# Side-chain swaps in a nanobody against a bacterial redox-active protein

The target, a redox-active protein from bacteria: MQNKELIDIKVHDYYWNDDLNCTTTSLLTLSEIFHIKLCSQILDAATGIPGAGRYGAQCGLVGSSLMFIGIQGTEKGFEHEQIVSICNSFTKGFEKEFGSLNCRDLRPQGFNPNNPPHLCEDITKKAILFTLNYLRFER

The starting nanobody, numbered sequentially along its chain: QLQLVESGGGLVQAGGSMRLSCAASGSTGRGKMGWHRQAPGKQRELVAAILRDITSYDDSVKGRFTISRDNTKNTVYLQMNSLKVEDTAVYYCARRSNNDDGVGIYWGQGTQVTVSS

Predicted structure:
């Protein structure tokens, strides 16, 4: 409940006041919840992740979660194979929960300059909450 | 429509300090903001950038320049200390959109900084 409300507020603020994409918004929101400091290069790298350069391929919310799992896992001292296994399991869970990994399916309007802004706001909130709950597997 | 207006430039002696301001109007000045500079005969280069509280700097200015923002005044600042002759340039404020539904970079008109030896 408290984290869901926080996610809703932060995602809305990042979209409408900072004019960010889904990958950047997700990375910032997750890092604030988990108290992990991000360097500027990770945010630069997020620029082209949505839809794999807006091609309609991998969802930027999958991309941001995989990047964050790697960051957090490395900080916790996880081995490379363990991080990859967690990412694989996450990806299967995401596909089951949202029905696809691909931006073309999750965002049927595509990347059109005439689109209303921030079409992915609702799914971004849901995906960040999904990722947060997934990462609590450490209990 | 977003407009960016730089101020604070001028002539300063090497070793001195100067503070540039970039006031945004017509829309929010939040998001990814940056300072670029263009020296005579050179390409425009990124000097410093800020998104929320995350900053980055070109190596040539690290430890000497500080980017900051005041969202209540819709203004971004560049504090320049220990200035060198090589810092002489026109300094431009910029805002970059990073959303997927509309894209653009907005530039100010620039402010001259001249560092004399």

All structures and binding effects here are predicted from modelled interfaces, not measured.

## The binder's CDR loops

Round 1 puts leucine in place of Arg52 in CDR2. What this swap does, basically, is reduce predicted binding. The arginine only grazes the target's Tyr14, yet with leucine the binder cannot be placed reliably. That light contact does not explain the loss, and the start remains the working design.

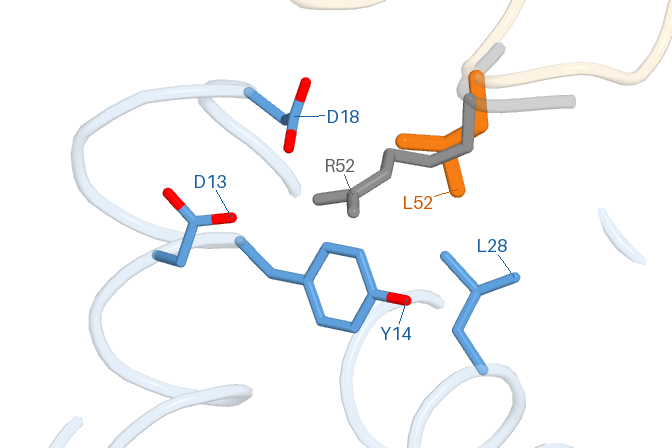
Leucine (orange) in place of the binder's Arg52 (gray), with target residues Asp13, Tyr14, Asp18 and Leu28 in blue. In every panel, a dashed line is a polar contact in that particular model; the text goes by what most predictions agree on, which may be fewer bonds.

Round 2 tries aspartate in place of Asn98 in CDR3. The computed verdict is highly beneficial, and this becomes the working design. Asparagine pairs its backbone with those of the target's Asp19 and Asn21 and hydrogen-bonds to Thr24. Aspartate keeps the Asp19 pairing and rests against target Leu20. The side chains are nearly identical in shape, so the negative charge may be what helps.

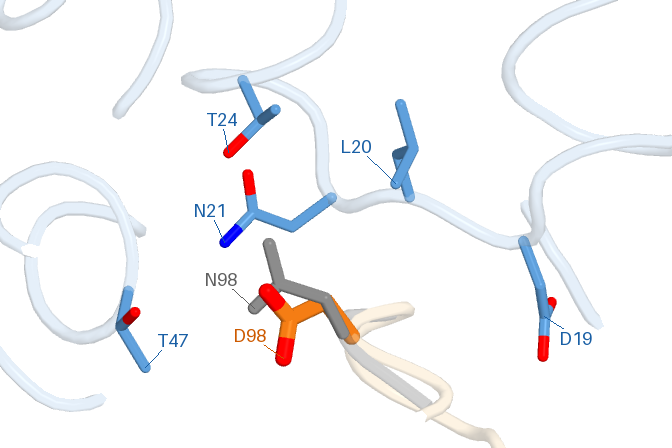
Aspartate in place of Asn98, with target Asp19, Leu20, Asn21 and Thr24.

Round 3 sets threonine in place of Gly29 in CDR1. As a variant of the working design, it is predicted to be about equally effective, and it is not kept. Neither residue holds a lasting contact with the target, which probably explains the tolerance.

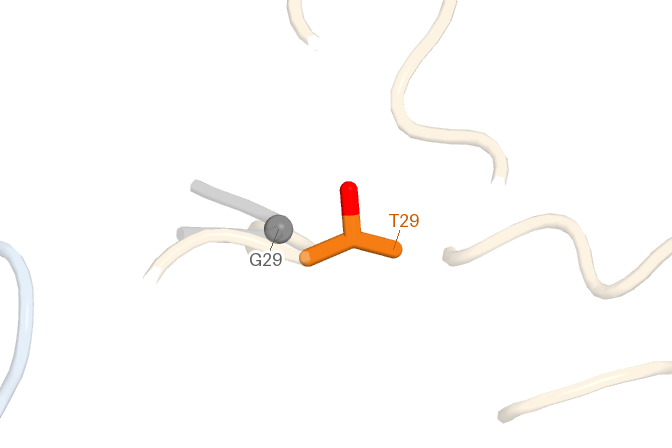
Threonine in place of Gly29, with no target residue near enough to draw.

## CDR2 and CDR1 against the target's helices

Round 4 combines valine in place of Leu51 with asparagine in place of Ser56. Predicted engagement with the target fades sharply, so both are dropped. Leucine lies against the target's Leu20, Leu28 and Leu43, while the shorter valine reaches only Leu43. Asparagine adds a hydrogen bond to target Ser40. Lost hydrophobic contact is a plausible cause, though the pair does not isolate it.

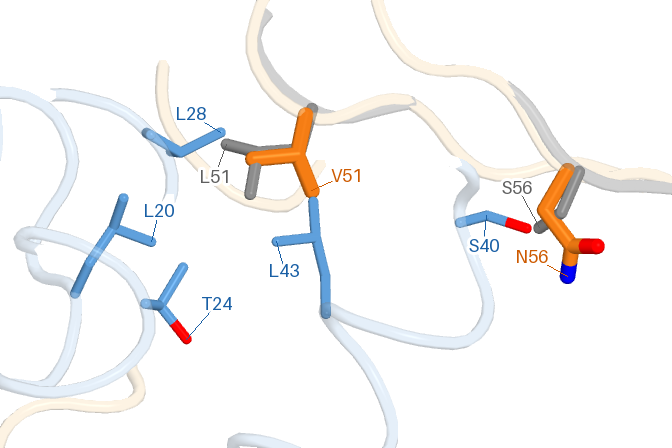
Valine and asparagine in place of Leu51 and Ser56, with target Leu20, Leu28, Ser40 and Leu43.

Round 5 puts tyrosine in place of Ser56. What it does is lower predicted binding, so serine stays. Both residues merely brush the target's Ser40. The large ring finds no new partner, but the contacts give no clear reason for the decline.

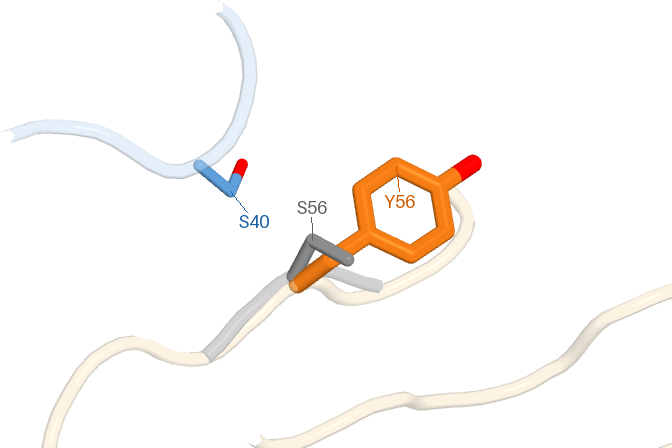
Tyrosine in place of Ser56, beside target Ser40.

Round 6 pairs tyrosine in place of Arg30 with valine in place of Gly31. The computed verdict is strongly detrimental, and neither is kept. Arg30 forms salt bridges with the target's Asp13 and Asp18, and the Gly31 backbone hydrogen-bonds to Asp18. The variant has no dependable modelled position. Removing a positive charge from this acidic patch could be responsible, as could crowding where glycine was.

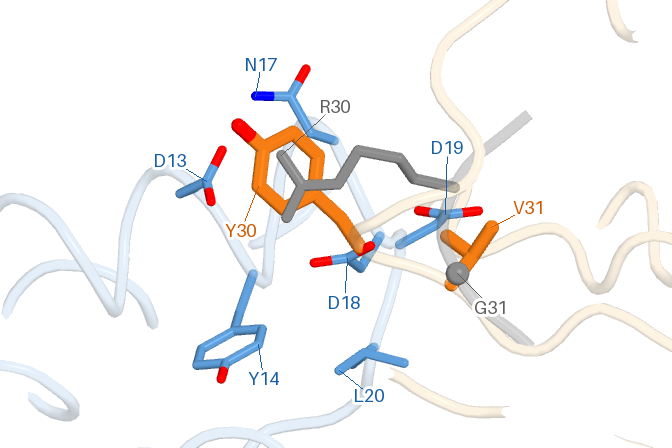
Tyrosine and valine in place of Arg30 and Gly31, overlaid on the earlier design's pose near target Asp13, Asn17 and Asp18.

## Around the target's loop from Asp19 to Asn21

Round 7 brings valine in place of Arg96 and threonine in place of Ile105. This variant is predicted to be a stronger binder, and it becomes the working design. Neither position touches the target steadily, before or after, and some nearby CDR3 contacts even disappear. The benefit may come indirectly through loop shape, and neither swap can claim it alone.

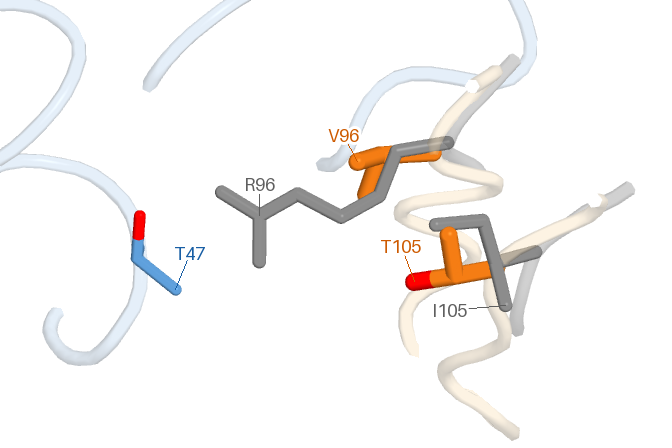
Valine and threonine in place of Arg96 and Ile105, with target Thr47.

Round 8 returns asparagine in place of Asp98. Engagement is expected to fall steeply, so aspartate stays. Asparagine preserves the contacts with the target's Asp19, Leu20 and Asn21 and adds a hydrogen bond to Thr24. An extra hydrogen bond does not guarantee a better design, and charge again seems the likelier influence.

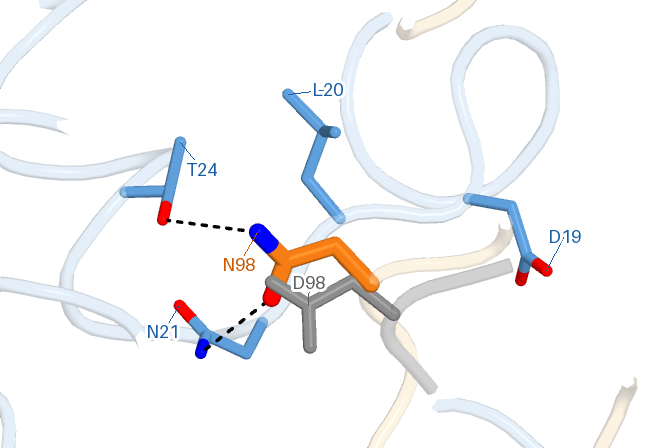
Asparagine in place of Asp98, with target Asp19, Leu20, Asn21 and Thr24.

Round 9 puts tyrosine in place of Leu51. Its effect is to cut predicted binding severely, and leucine is retained. Tyrosine hydrogen-bonds to the target's Asp18 and still meets Leu20, but gives up Leu28 and Leu43. The binder's Ile54 also loses touch with Leu43. Taken with the valine variant, this suggests a hydrophobic patch fitted to leucine's size and shape.

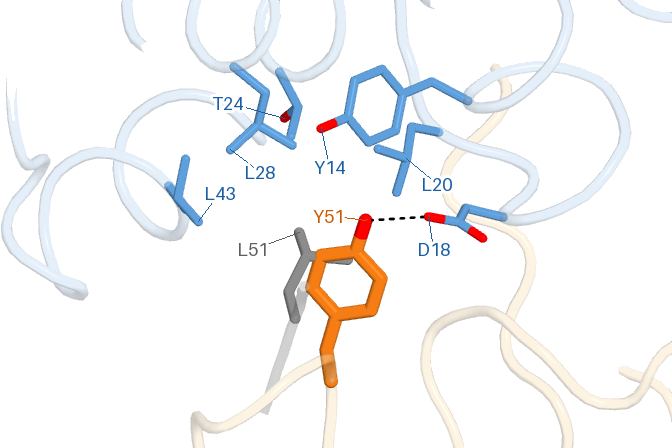
Tyrosine in place of Leu51, with target Asp18, Leu20, Leu28 and Leu43.

## The CDR3 tip and the target's loops

Round 10 joins threonine in place of Gly29 with alanine in place of Asp101. The computed verdict is beneficial, and both enter the working design. Position 29 still makes no steady contact. Asp101 has a salt bridge to the target's Arg107 and a hydrogen bond to Asn115, whereas alanine sits against target Pro113. The binder's Asp100 takes over the Arg107 bridge, which may make the lost charge affordable. Threonine alone made little difference earlier, pointing toward alanine, although that comparison used a different working design.

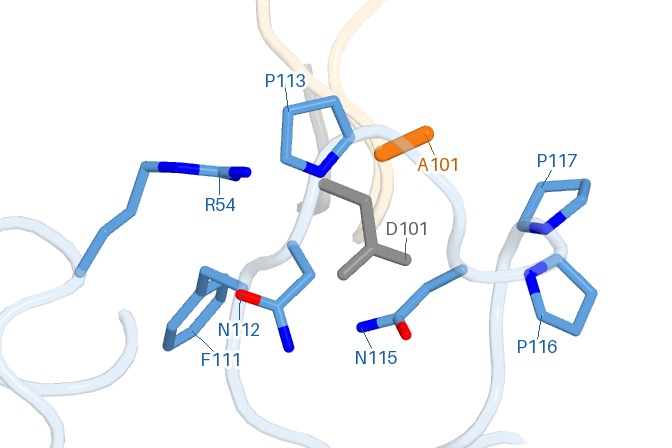
Alanine in place of Asp101, with target Arg54, Phe111, Pro113 and Asn115.

Round 11 tries glutamine in place of Asp100 and leucine in place of Gly102. Against the working design, this is predicted to be a similarly effective binder, and it is set aside. Glutamine exchanges the salt bridge for hydrogen bonds to the target's Tyr15, Arg107 and His118. Glycine skims target Arg54, while leucine leans on Pro113. The binder's Asp98 and Asn99 lose hydrogen bonds, so gains and losses may cancel.

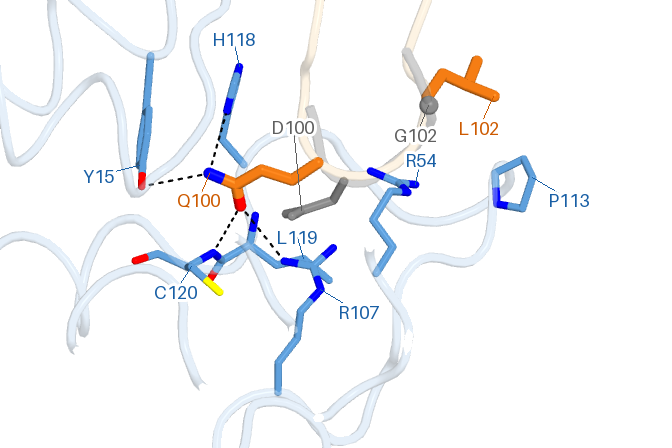
Glutamine and leucine in place of Asp100 and Gly102, with target Tyr15, Arg54, Arg107, Pro113 and His118.

Round 12 sets lysine in place of Ser97. Modelled engagement likely remains steady, and serine stays. Serine hydrogen-bonds to the target's Asp19, while lysine simply lies against it despite their opposite charges. The binder's Arg95 gains a salt bridge to Asp19, perhaps compensating.

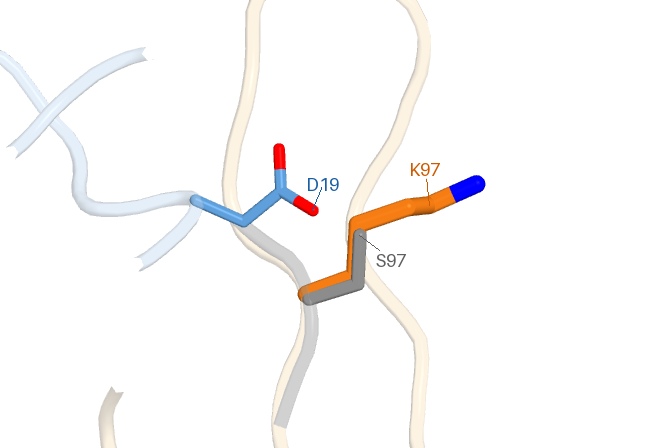
Lysine in place of Ser97, beside target Asp19.

Round 13 puts asparagine in place of Asp98 in the current working design. What it does is weaken predicted binding, so it is dropped. Asparagine keeps the backbone pairing with the target's Asn21, loses that with Asp19 and hydrogen-bonds to the backbone of Thr47. Contacts here vary between designs while the preference for aspartate holds, consistent with a role for charge.

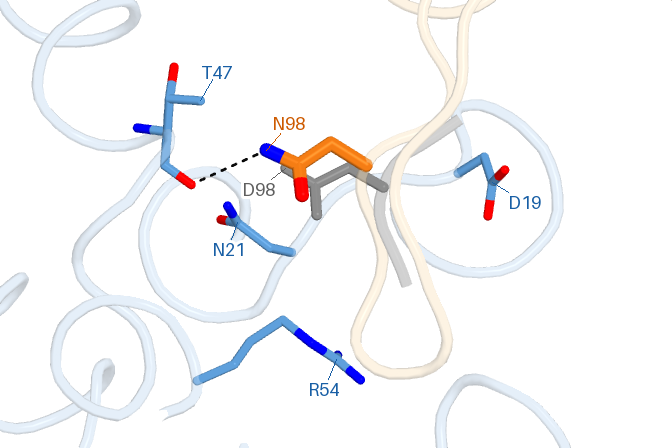
Asparagine in place of Asp98, with target Asp19, Asn21, Thr47 and Arg54.

## The acidic patch and the neighbouring CDRs

Round 14 combines histidine in place of Arg30 with leucine in place of Ile54. The computed verdict is detrimental, and neither carries forward. Histidine still touches the target's Asn17 and Asp18 but lacks arginine's salt bridges. The binder's Arg52 takes those up, leaving target Glu32. Leucine keeps contact with target Leu43 but loses Ser40. Either swap could account for the decline.

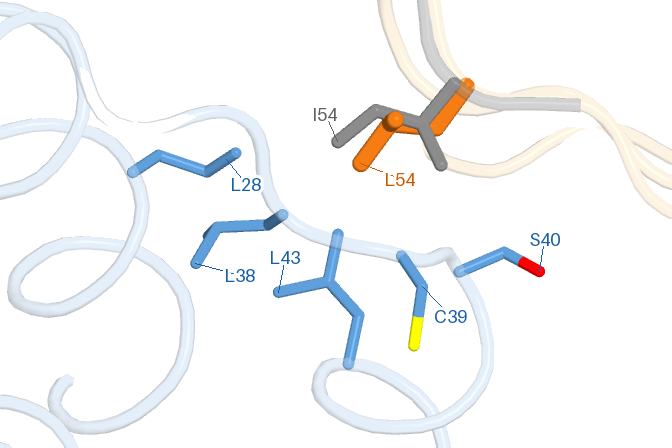
Leucine in place of Ile54, with target Leu28, Ser40 and Leu43.

Round 15 brings isoleucine in place of Gly31 and tyrosine in place of Gly102. This variant is predicted to be a far weaker binder, and the working design stands. The glycines lightly touch the target's Asp18 and Arg54, respectively, and with both replaced no trustworthy arrangement emerges. Position 102 accepted leucine in round 11, so bulk at 31 is the likelier problem, though tyrosine cannot be cleared.

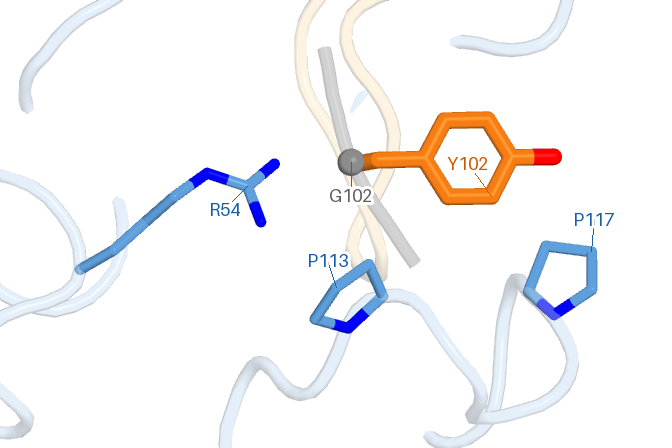
Tyrosine in place of Gly102, with target Arg54, Pro113 and Pro117.

## The whole interface

The best design overall comes from round 10. It carries Thr29, Val96, Asp98, Ala101 and Thr105, has a confidently modelled interface and is predicted to bind far better than the start.

Its sequence: QLQLVESGGGLVQAGGSMRLSCAASGSTTRGKMGWHRQAPGKQRELVAAILRDITSYDDSVKGRFTISRDNTKNTVYLQMNSLKVEDTAVYYCARVSDNDAGVGTYWGQGTQVTVSS

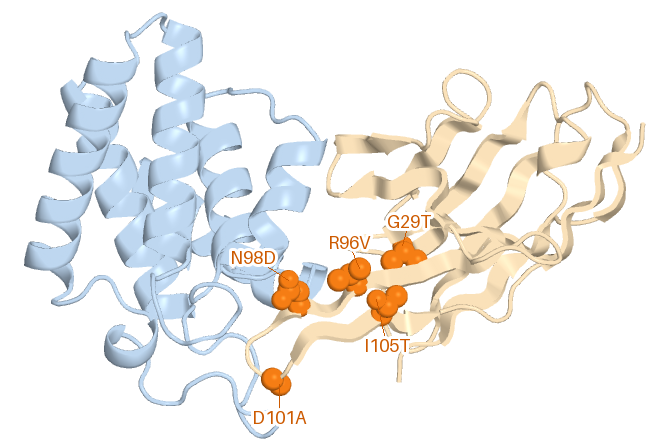
The final complex, with the target pale blue, the binder pale orange and side chains that differ from the start as orange spheres.

In CDR1, the predictions favor a positive Arg30 facing the target's Asp13 and Asp18, with a small Gly31 beside it, although both were changed only in paired swaps. In CDR2, they favor the aliphatic Leu51 and probably Ile54 on the target's leucine patch. They also favor Arg52, which in the final model forms a salt bridge with target Glu32.

In CDR3, the clearest preference is for aspartate at 98, its backbone paired with the target's Asp19 and Asn21. The binder's polar Asn99 and Asp100 and small Ala101 appear to suit the target loops bearing Arg54, Arg107, Pro113 and His118, while binder positions 29, 97 and 100 allow some variation. The predictions argue against asparagine at 98, tyrosine at 51 or 56 and leucine at 52, and, less certainly, against shortening Leu51, removing the charge at 30 or adding a branched side chain at 31.